A nanobody against SecD from Klebsiella pneumoniae

The surface covered by the nanobody ran from the side of a helix, across a short loop and along the edge of a β-strand, and it was rich in arginine. It belonged to the preprotein translocase subunit SecD of Klebsiella pneumoniae, of which the sequence here may be a single domain. However plausible they look, all the structures and binding effects below were computed, not measured.

Target: MEVDMDTALGKLQEQNIDSLRSELRDKGIPYATVRKEDNYGLSIVFRDSAARDQAISYLSPRHRDLVISSQGDNSLKAVMTDERLKEAREYAGSAEH

Starting nanobody: EVQLAESGGGLVEPGGSLRLSCAASGRTSGIGDMGWGRQAPGKQRELVATIRSDGTASYVDSVKGRFTISRDNAKNTVYLQMNSLKPEDTAVYYCNAYLDRGGYEELASWGQGTQVTVSS

Folding the sequences together gives this model.
Amino acid sequence: MEVDMDTALGKLQEQNIDSLRSELRDKGIPYATVRKEDNYGLSIVFRDSAARDQAISYLSPRHRDLVISSQGDNSLKAVMTDERLKEAREYAGSAEH
Amino acid sequence: EVQLAESGGGLVEPGGSLRLSCAASGRTSGIGDMGWGRQAPGKQRELVATIRSDGTASYVDSVKGRFTISRDNAKNTVYLQMNSLKPEDTAVYYCNAYLDRGGYEELASWGQGTQVTVSS
């Protein structure tokens, strides 16, 4: 029985959210909102752009499988790279969880 | 909608201890993670410790081994036991709570803060 593609990629999305939240908490960077986004991505809203910029600087080198960029005034957006998504889709199509 | 009330701050000598408490009230259904942040004079507010509803805790490096966060889910109350206090721990400590809304997490509020002063 194959694992559904949306379920497998959705779990990766949740893992990425949890990792980024944990790292922000370990670094002490306060955040306001964490939200799931399209293409199994996520966004995080901060109180101000200084906190957002600090977060991007801290998180980006730790996550080569994510593209982490500014969104709007006080947010970041994180999406898996095309290579990571392709890898994940290939694994989900051939494995069960 | 969610109100947070901190208590337990005060003046203490280096090496001393304090226990902070924070009770959430109002629309408390859906509270997920709770925690503590602090803001020292002239600095940006930083998270210090966070605890999930299942008791999983995280801490910033500067307080690991000295601070312990705990919670009582039935009372919607979070605690911060602060041991081996240092002058650099001097700050206003703020409680926070997040609402888990199924697919996103949203900061409900910060409390009004409680002053902790560590001074010889």

Numbering is sequential along each chain, with no antibody scheme, and residues are the nanobody's unless called the target's.

In the starting model, D33, T50 and E105 gathered around target R25 on the helix, while framework L47 lay against the loop at target G28 to P30. CDR3 followed the strand, with L107, E105 and G103 making backbone hydrogen bonds to target A32, V34 and K36, respectively. Each candidate was made from the best design so far, the working design, and compared with it.

The first candidate, R52I+Y98R+Y104R, was predicted to weaken binding severely, and no reliable pose emerged. R52 in CDR2 had sat near the like charges of target R21 and R25, while in CDR3 Y98 had packed on target Y31 and Y104 on target R35. Arginine may have been a poor replacement for the ring at 98, but the three effects could not be separated.

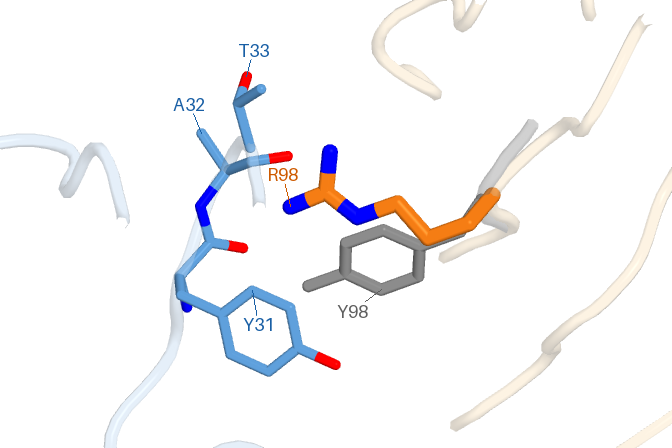
Y98R overlaid on the earlier pose near target Y31, A32 and T33, with the old side chain gray, the new one orange and target residues blue. Only one of the repeated predictions is pictured each time, with dashes for its possible hydrogen bonds; only those that persist from model to model count as bonds in the text.

With S58N in CDR2, the modelled interface improved. Serine had only grazed target R25 and D26, whereas asparagine packed on R25 and hydrogen-bonded to target S22 and D26. The longer amide apparently reached polar partners on the helix that the hydroxyl could not, and it entered the working design.

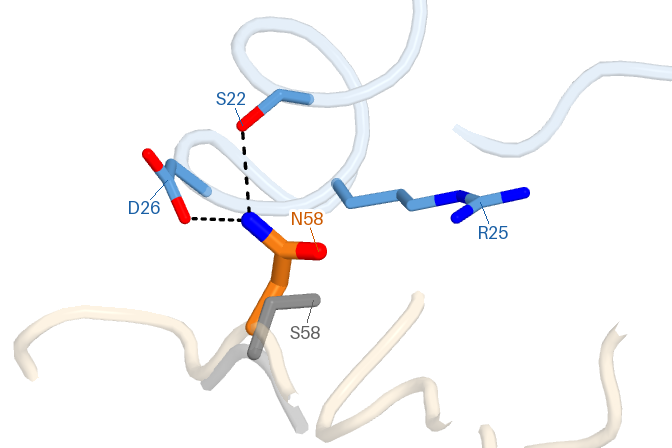
S58N beside target S22, R25 and D26.

E105H in CDR3 was far inferior by the score and left the nanobody without a credible placement. The glutamate had formed salt bridges with target R21 and R25 and a hydrogen bond to target Y31. A shorter, mostly neutral histidine probably could not stand in for a carboxylate between the arginines.

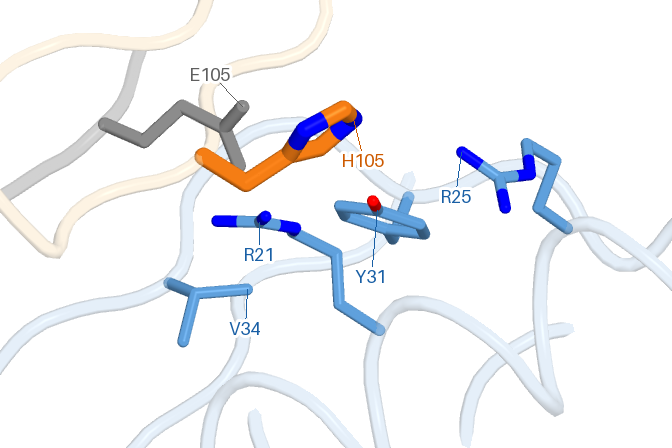
E105H with target R21, R25, Y31 and V34.

N58Y+Y59N+Y98E+Y104P caused a steep deterioration of the modelled interface, whose pose became uncertain. In CDR2 it removed the hydrogen-bonding amide of N58 and a tyrosine that had brushed target D26. In CDR3 it removed the rings lying on target Y31 and R35, and introduced a proline that could have distorted the strand pairing. Any of these might have contributed.

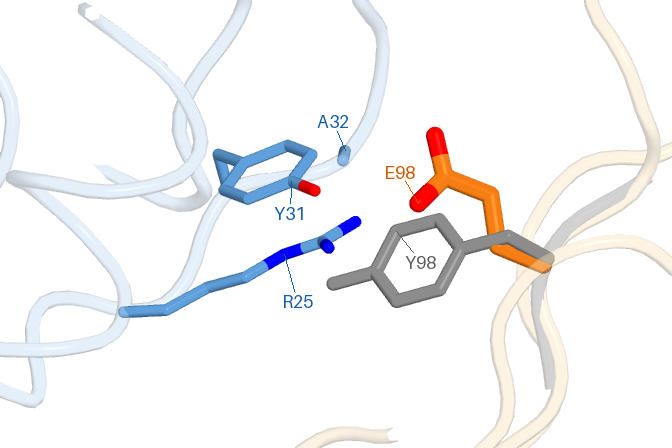
Y98E overlaid on the earlier pose, with target R25, Y31 and A32.

For E106D in CDR3, binding was predicted to be much weaker, with no dependable pose. The glutamate had made only glancing contact with target A32 and T33, and aspartate kept its charge, so the contacts did not explain the loss.

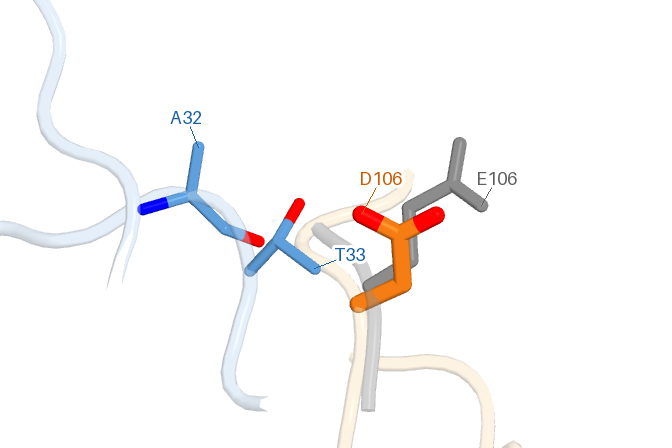
E106D overlaid on the earlier pose, near target A32 and T33.

D33Q in CDR1 was predicted to weaken binding sharply, and the complex could not be modelled with confidence. The aspartate had packed on target R25 and, in the working design, formed salt bridges with both it and target R21. Glutamine is polar but longer and uncharged, which suggested that a short acid suited this basic patch.

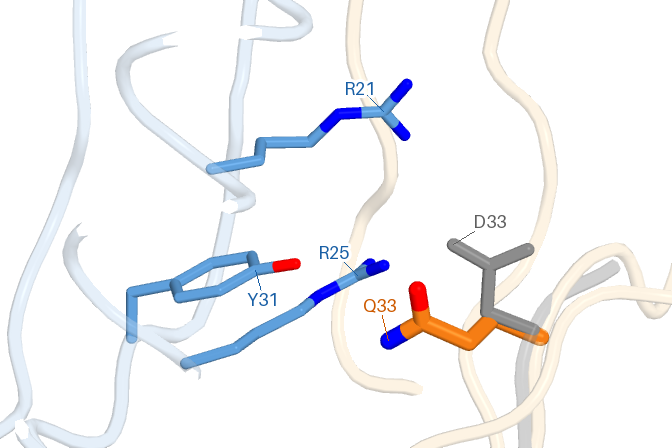
D33Q overlaid on the earlier pose, with target R21, R25 and Y31.

The combination D33M+T50G+N58D+Y104L was heavily inferior by the score and yielded no convincing pose. It altered three residues touching target R25, taking the charge from D33, taking the side chain from T50 in CDR2, and placing an acid at 58 next to target D26. It also replaced the ring on target R35. Losing D33 might have sufficed, judging from the glutamine result.

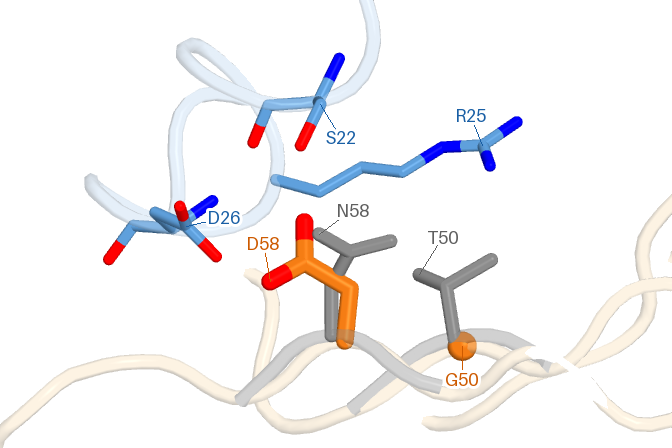
N58D and T50G overlaid on the earlier pose, with target S22, R25 and D26.

Y104H was predicted to strengthen binding and was carried forward. Histidine packed on target R35 as tyrosine had, so the smaller ring preserved the contact, but nothing in the contacts accounted for the gain.

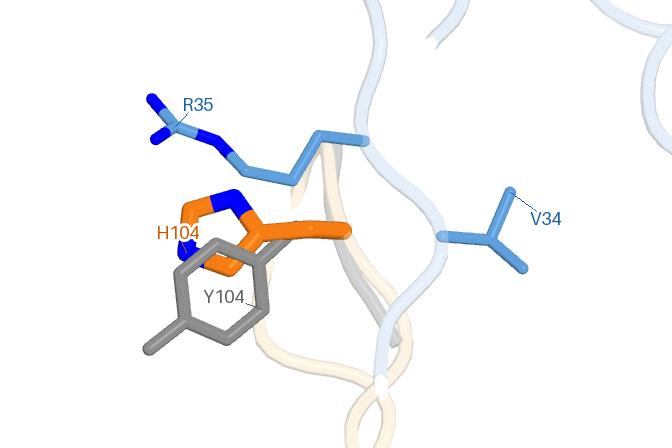
Y104H next to target V34 and R35.

Under I31L+H104R+E105K+A108V, the modelled interface deteriorated badly and no trustworthy pose remained. Neither I31 in CDR1 nor A108 in CDR3 had been in steady contact, and H104 had rested on target R35. The likeliest cause was E105K, which put a positive charge where an acid had paired with target R21 and R25, although it was not tested alone.

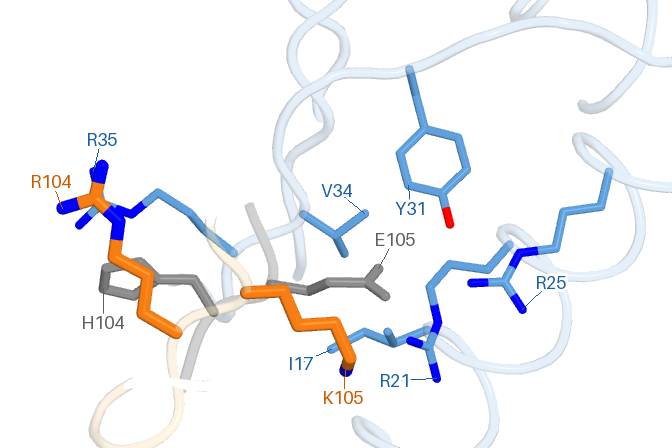
E105K and H104R overlaid on the earlier pose, with target I17, R21, R25, Y31, V34 and R35.

G103D in CDR3 was superior by the score and joined the working design. The backbone hydrogen bond to target K36 survived, the new carboxylate formed a salt bridge with target R35, and neighbouring H104 gained packing on target T33. An acid at this basic end of the strand seemed to add attraction without disturbing the pairing.

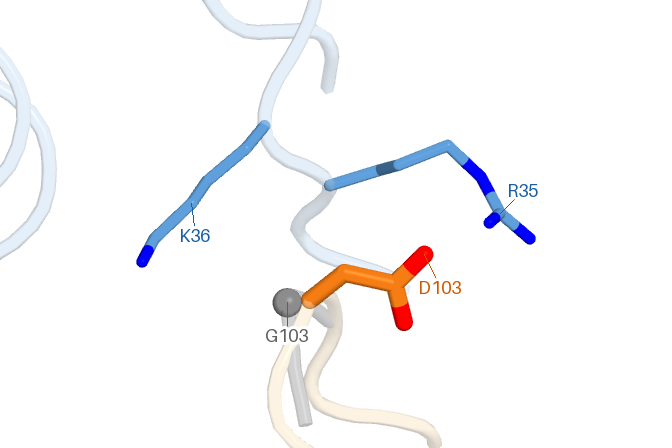
G103D with target R35 and K36.

Y98W left predicted binding essentially unchanged and was not adopted. Like tyrosine, tryptophan packed on target Y31 and hydrogen-bonded to its backbone, although E105 lost its own hydrogen bond to that residue. Either ring appeared able to do the job.

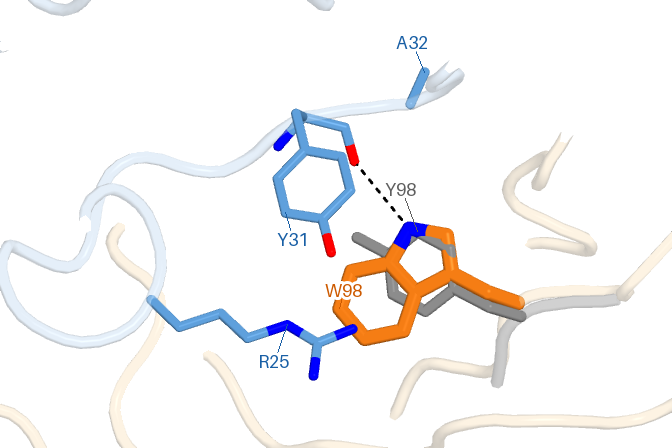
Y98W with target R25, Y31 and A32.

T50W made the modelled interface much worse. Threonine had packed on target R25, and tryptophan touched target D26 as well, but N58 lost its packing on R25 and its hydrogen bonds to target S22 and D26. The bulky indole seemed to gain its contact by crowding out a useful neighbour.

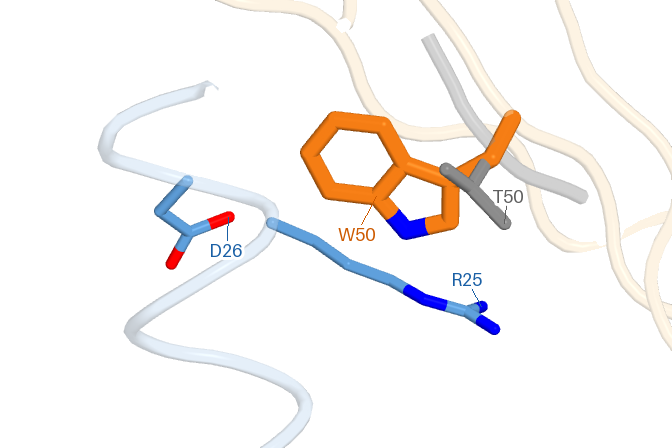
T50W against target R25 and D26.

Y59F scored about level with the working design and was set aside. Tyrosine had just brushed target D26, and phenylalanine stayed similarly peripheral to target R25 and D26. Elsewhere, L47 and V60 gained packing on target Y31 and G28, while D33 lost packing on R25 and E105 its hydrogen bond to Y31. The hydroxyl appeared dispensable.

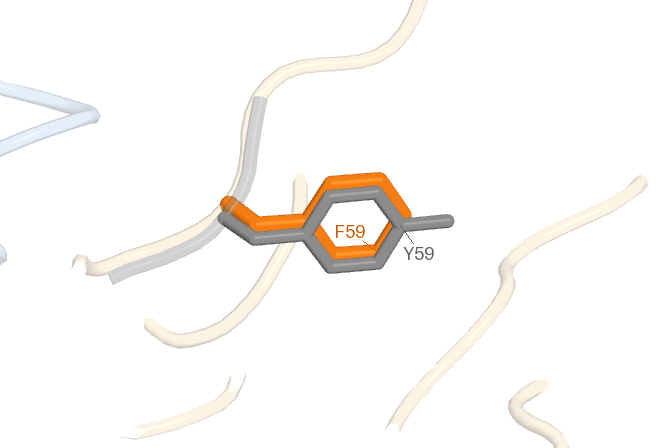
Y59F, with no target residue near enough to be drawn.

Y98W+R101L+H104R+A108V, all in CDR3, was predicted to strengthen binding and became the working design. W98 stayed on target Y31 and hydrogen-bonded to the backbone of target A32, while positions 101 and 108 made no steady contact before or after. R104 packed on target R35 despite the like charge, perhaps helped by adjacent D103. Framework W110 and L47 gained packing on target P30 and Y31, respectively, and N58 lost its bond to target S22. No single substitution could be credited, but arginine at 104, present in two earlier losing combinations, was evidently tolerable here.

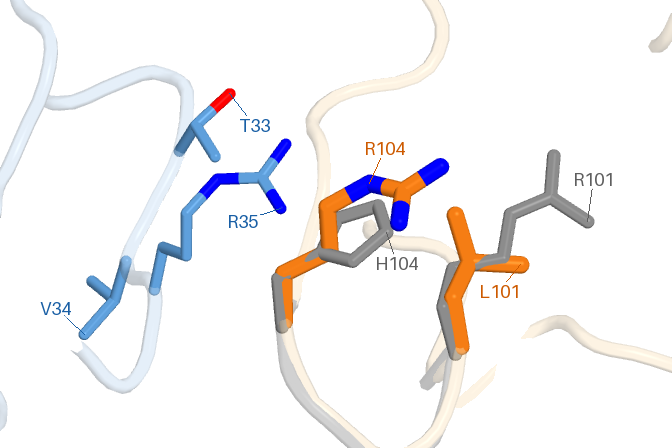
H104R and R101L, with target T33, V34 and R35.

G30S in CDR1 made no appreciable difference to the modelled interface and was not retained. Neither glycine nor serine had lasting contact with the target, consistent with a position outside the binding surface.

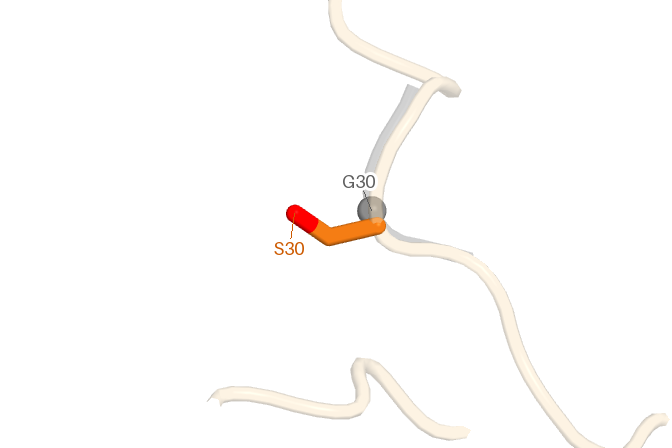
G30S, with no target residue within drawing range.

With E106T, predicted binding fell steeply and the pose was no longer well defined. As with aspartate, the glutamate's faint contact with target A32 and T33 offered no explanation. Both replacements were shorter, so the full glutamate side chain may have helped hold CDR3 in shape between E105 and L107, which paired with the target strand.

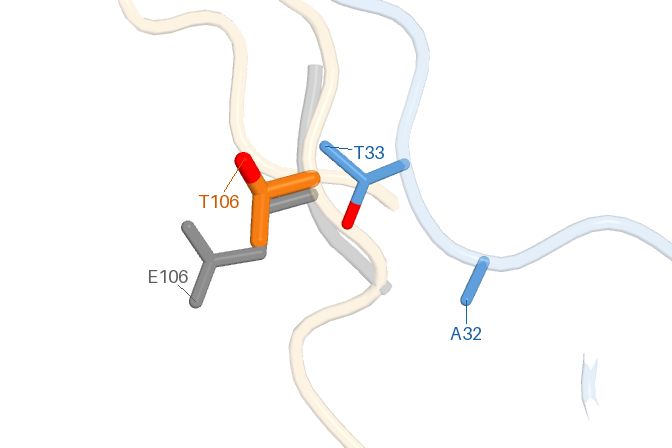
E106T overlaid on the earlier pose, beside target A32 and T33.

The modelled interface improved with G30S+R52S+S53V, and all three were kept. R52 had grazed target R25, whereas none of the new residues in CDR1 and CDR2 touched the target steadily. Framework R45 gained packing on target P30 and E105 on target R21, though E105 lost its salt bridge to R25 and L47 its packing on target I29 and Y31. Removing a positive charge near the target's arginines plausibly helped, but R52S was never isolated.

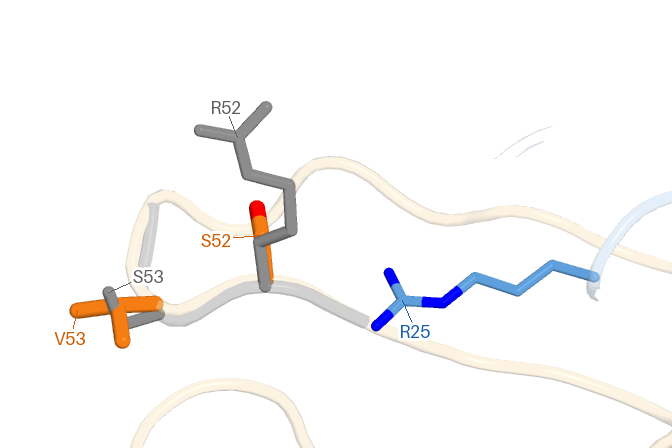
R52S and S53V, with target R25.

T50W, tried in this new background, was again far inferior by the score. Tryptophan packed on target R25 as threonine had, and W98 and L47 gained contacts. However, N58 lost its hydrogen bond to target D26, D33 its packing on R25, and R45 its packing on target P30. The repeated disturbance of N58 supported the idea that the space was too tight for an indole.

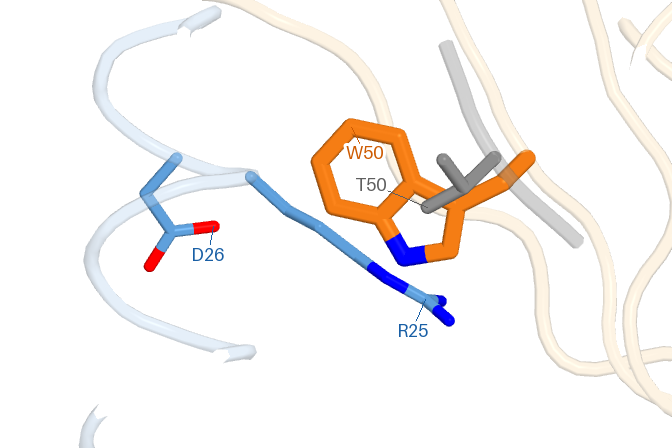
T50W with target R25 and D26.

T50E+W98F+E105W was predicted to weaken binding greatly. E50 added a salt bridge to target R25, and W105 packed on target I17, R21 and V34 while keeping the backbone bond to V34. Against that, position 105 lost its salt bridge to R21, although D33 gained one. F98 still lay on target Y31 but had no donor for the backbone hydrogen bonds made by tryptophan, and N58 lost its bond to target D26. These polar losses probably outweighed the gains, though the blame could not be apportioned.

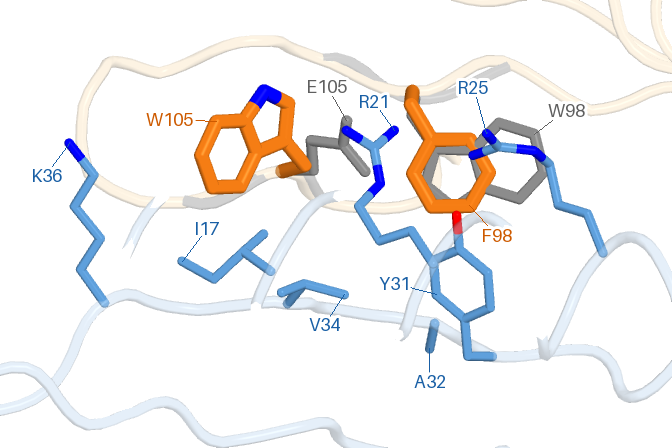
E105W and W98F, with target I17, R21, R25, Y31, A32, V34 and K36.

The best design overall was therefore the one reached with G30S+R52S+S53V. Relative to the start it carried G30S+R52S+S53V+S58N+Y98W+R101L+G103D+Y104R+A108V, and it was far superior by the score, with a confidently modelled interface.

Final nanobody: EVQLAESGGGLVEPGGSLRLSCAASGRTSSIGDMGWGRQAPGKQRELVATISVDGTANYVDSVKGRFTISRDNAKNTVYLQMNSLKPEDTAVYYCNAWLDLGDREELVSWGQGTQVTVSS

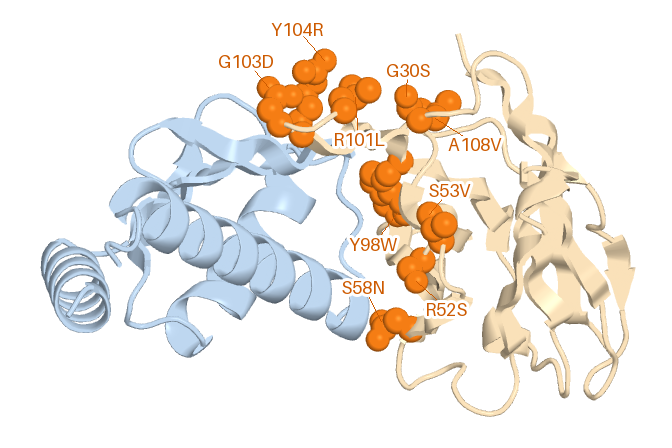
The whole final complex, with the target pale blue, the nanobody pale orange and side chains differing from the start as orange spheres.

On the helix, the predictions favored acids at 33 and 105 facing target R25 and R21, a compact threonine at 50, and an asparagine at 58 reaching target D26. Over the loop and the start of the strand, the interface rested on packing by framework R45, L47 and W110, and on a ring at 98 able to donate a hydrogen bond, either tyrosine or tryptophan.

Along the strand, they favored keeping the backbone pairing of 103, 105 and 107 with target K36, V34 and A32. Aspartate improved on glycine at 103, although its salt bridge to target R35 was not evident in the final model. Position 104 could pack on that arginine as tyrosine, histidine or arginine, and positions 30 and 59 tolerated the small changes tried.

The predictions argued against removing the acid at 33 or 105, putting a bulky residue at 50, or shortening E106 despite its slight contact. More tentatively, they disfavored a positive charge at 52, beside the arginines of the target helix.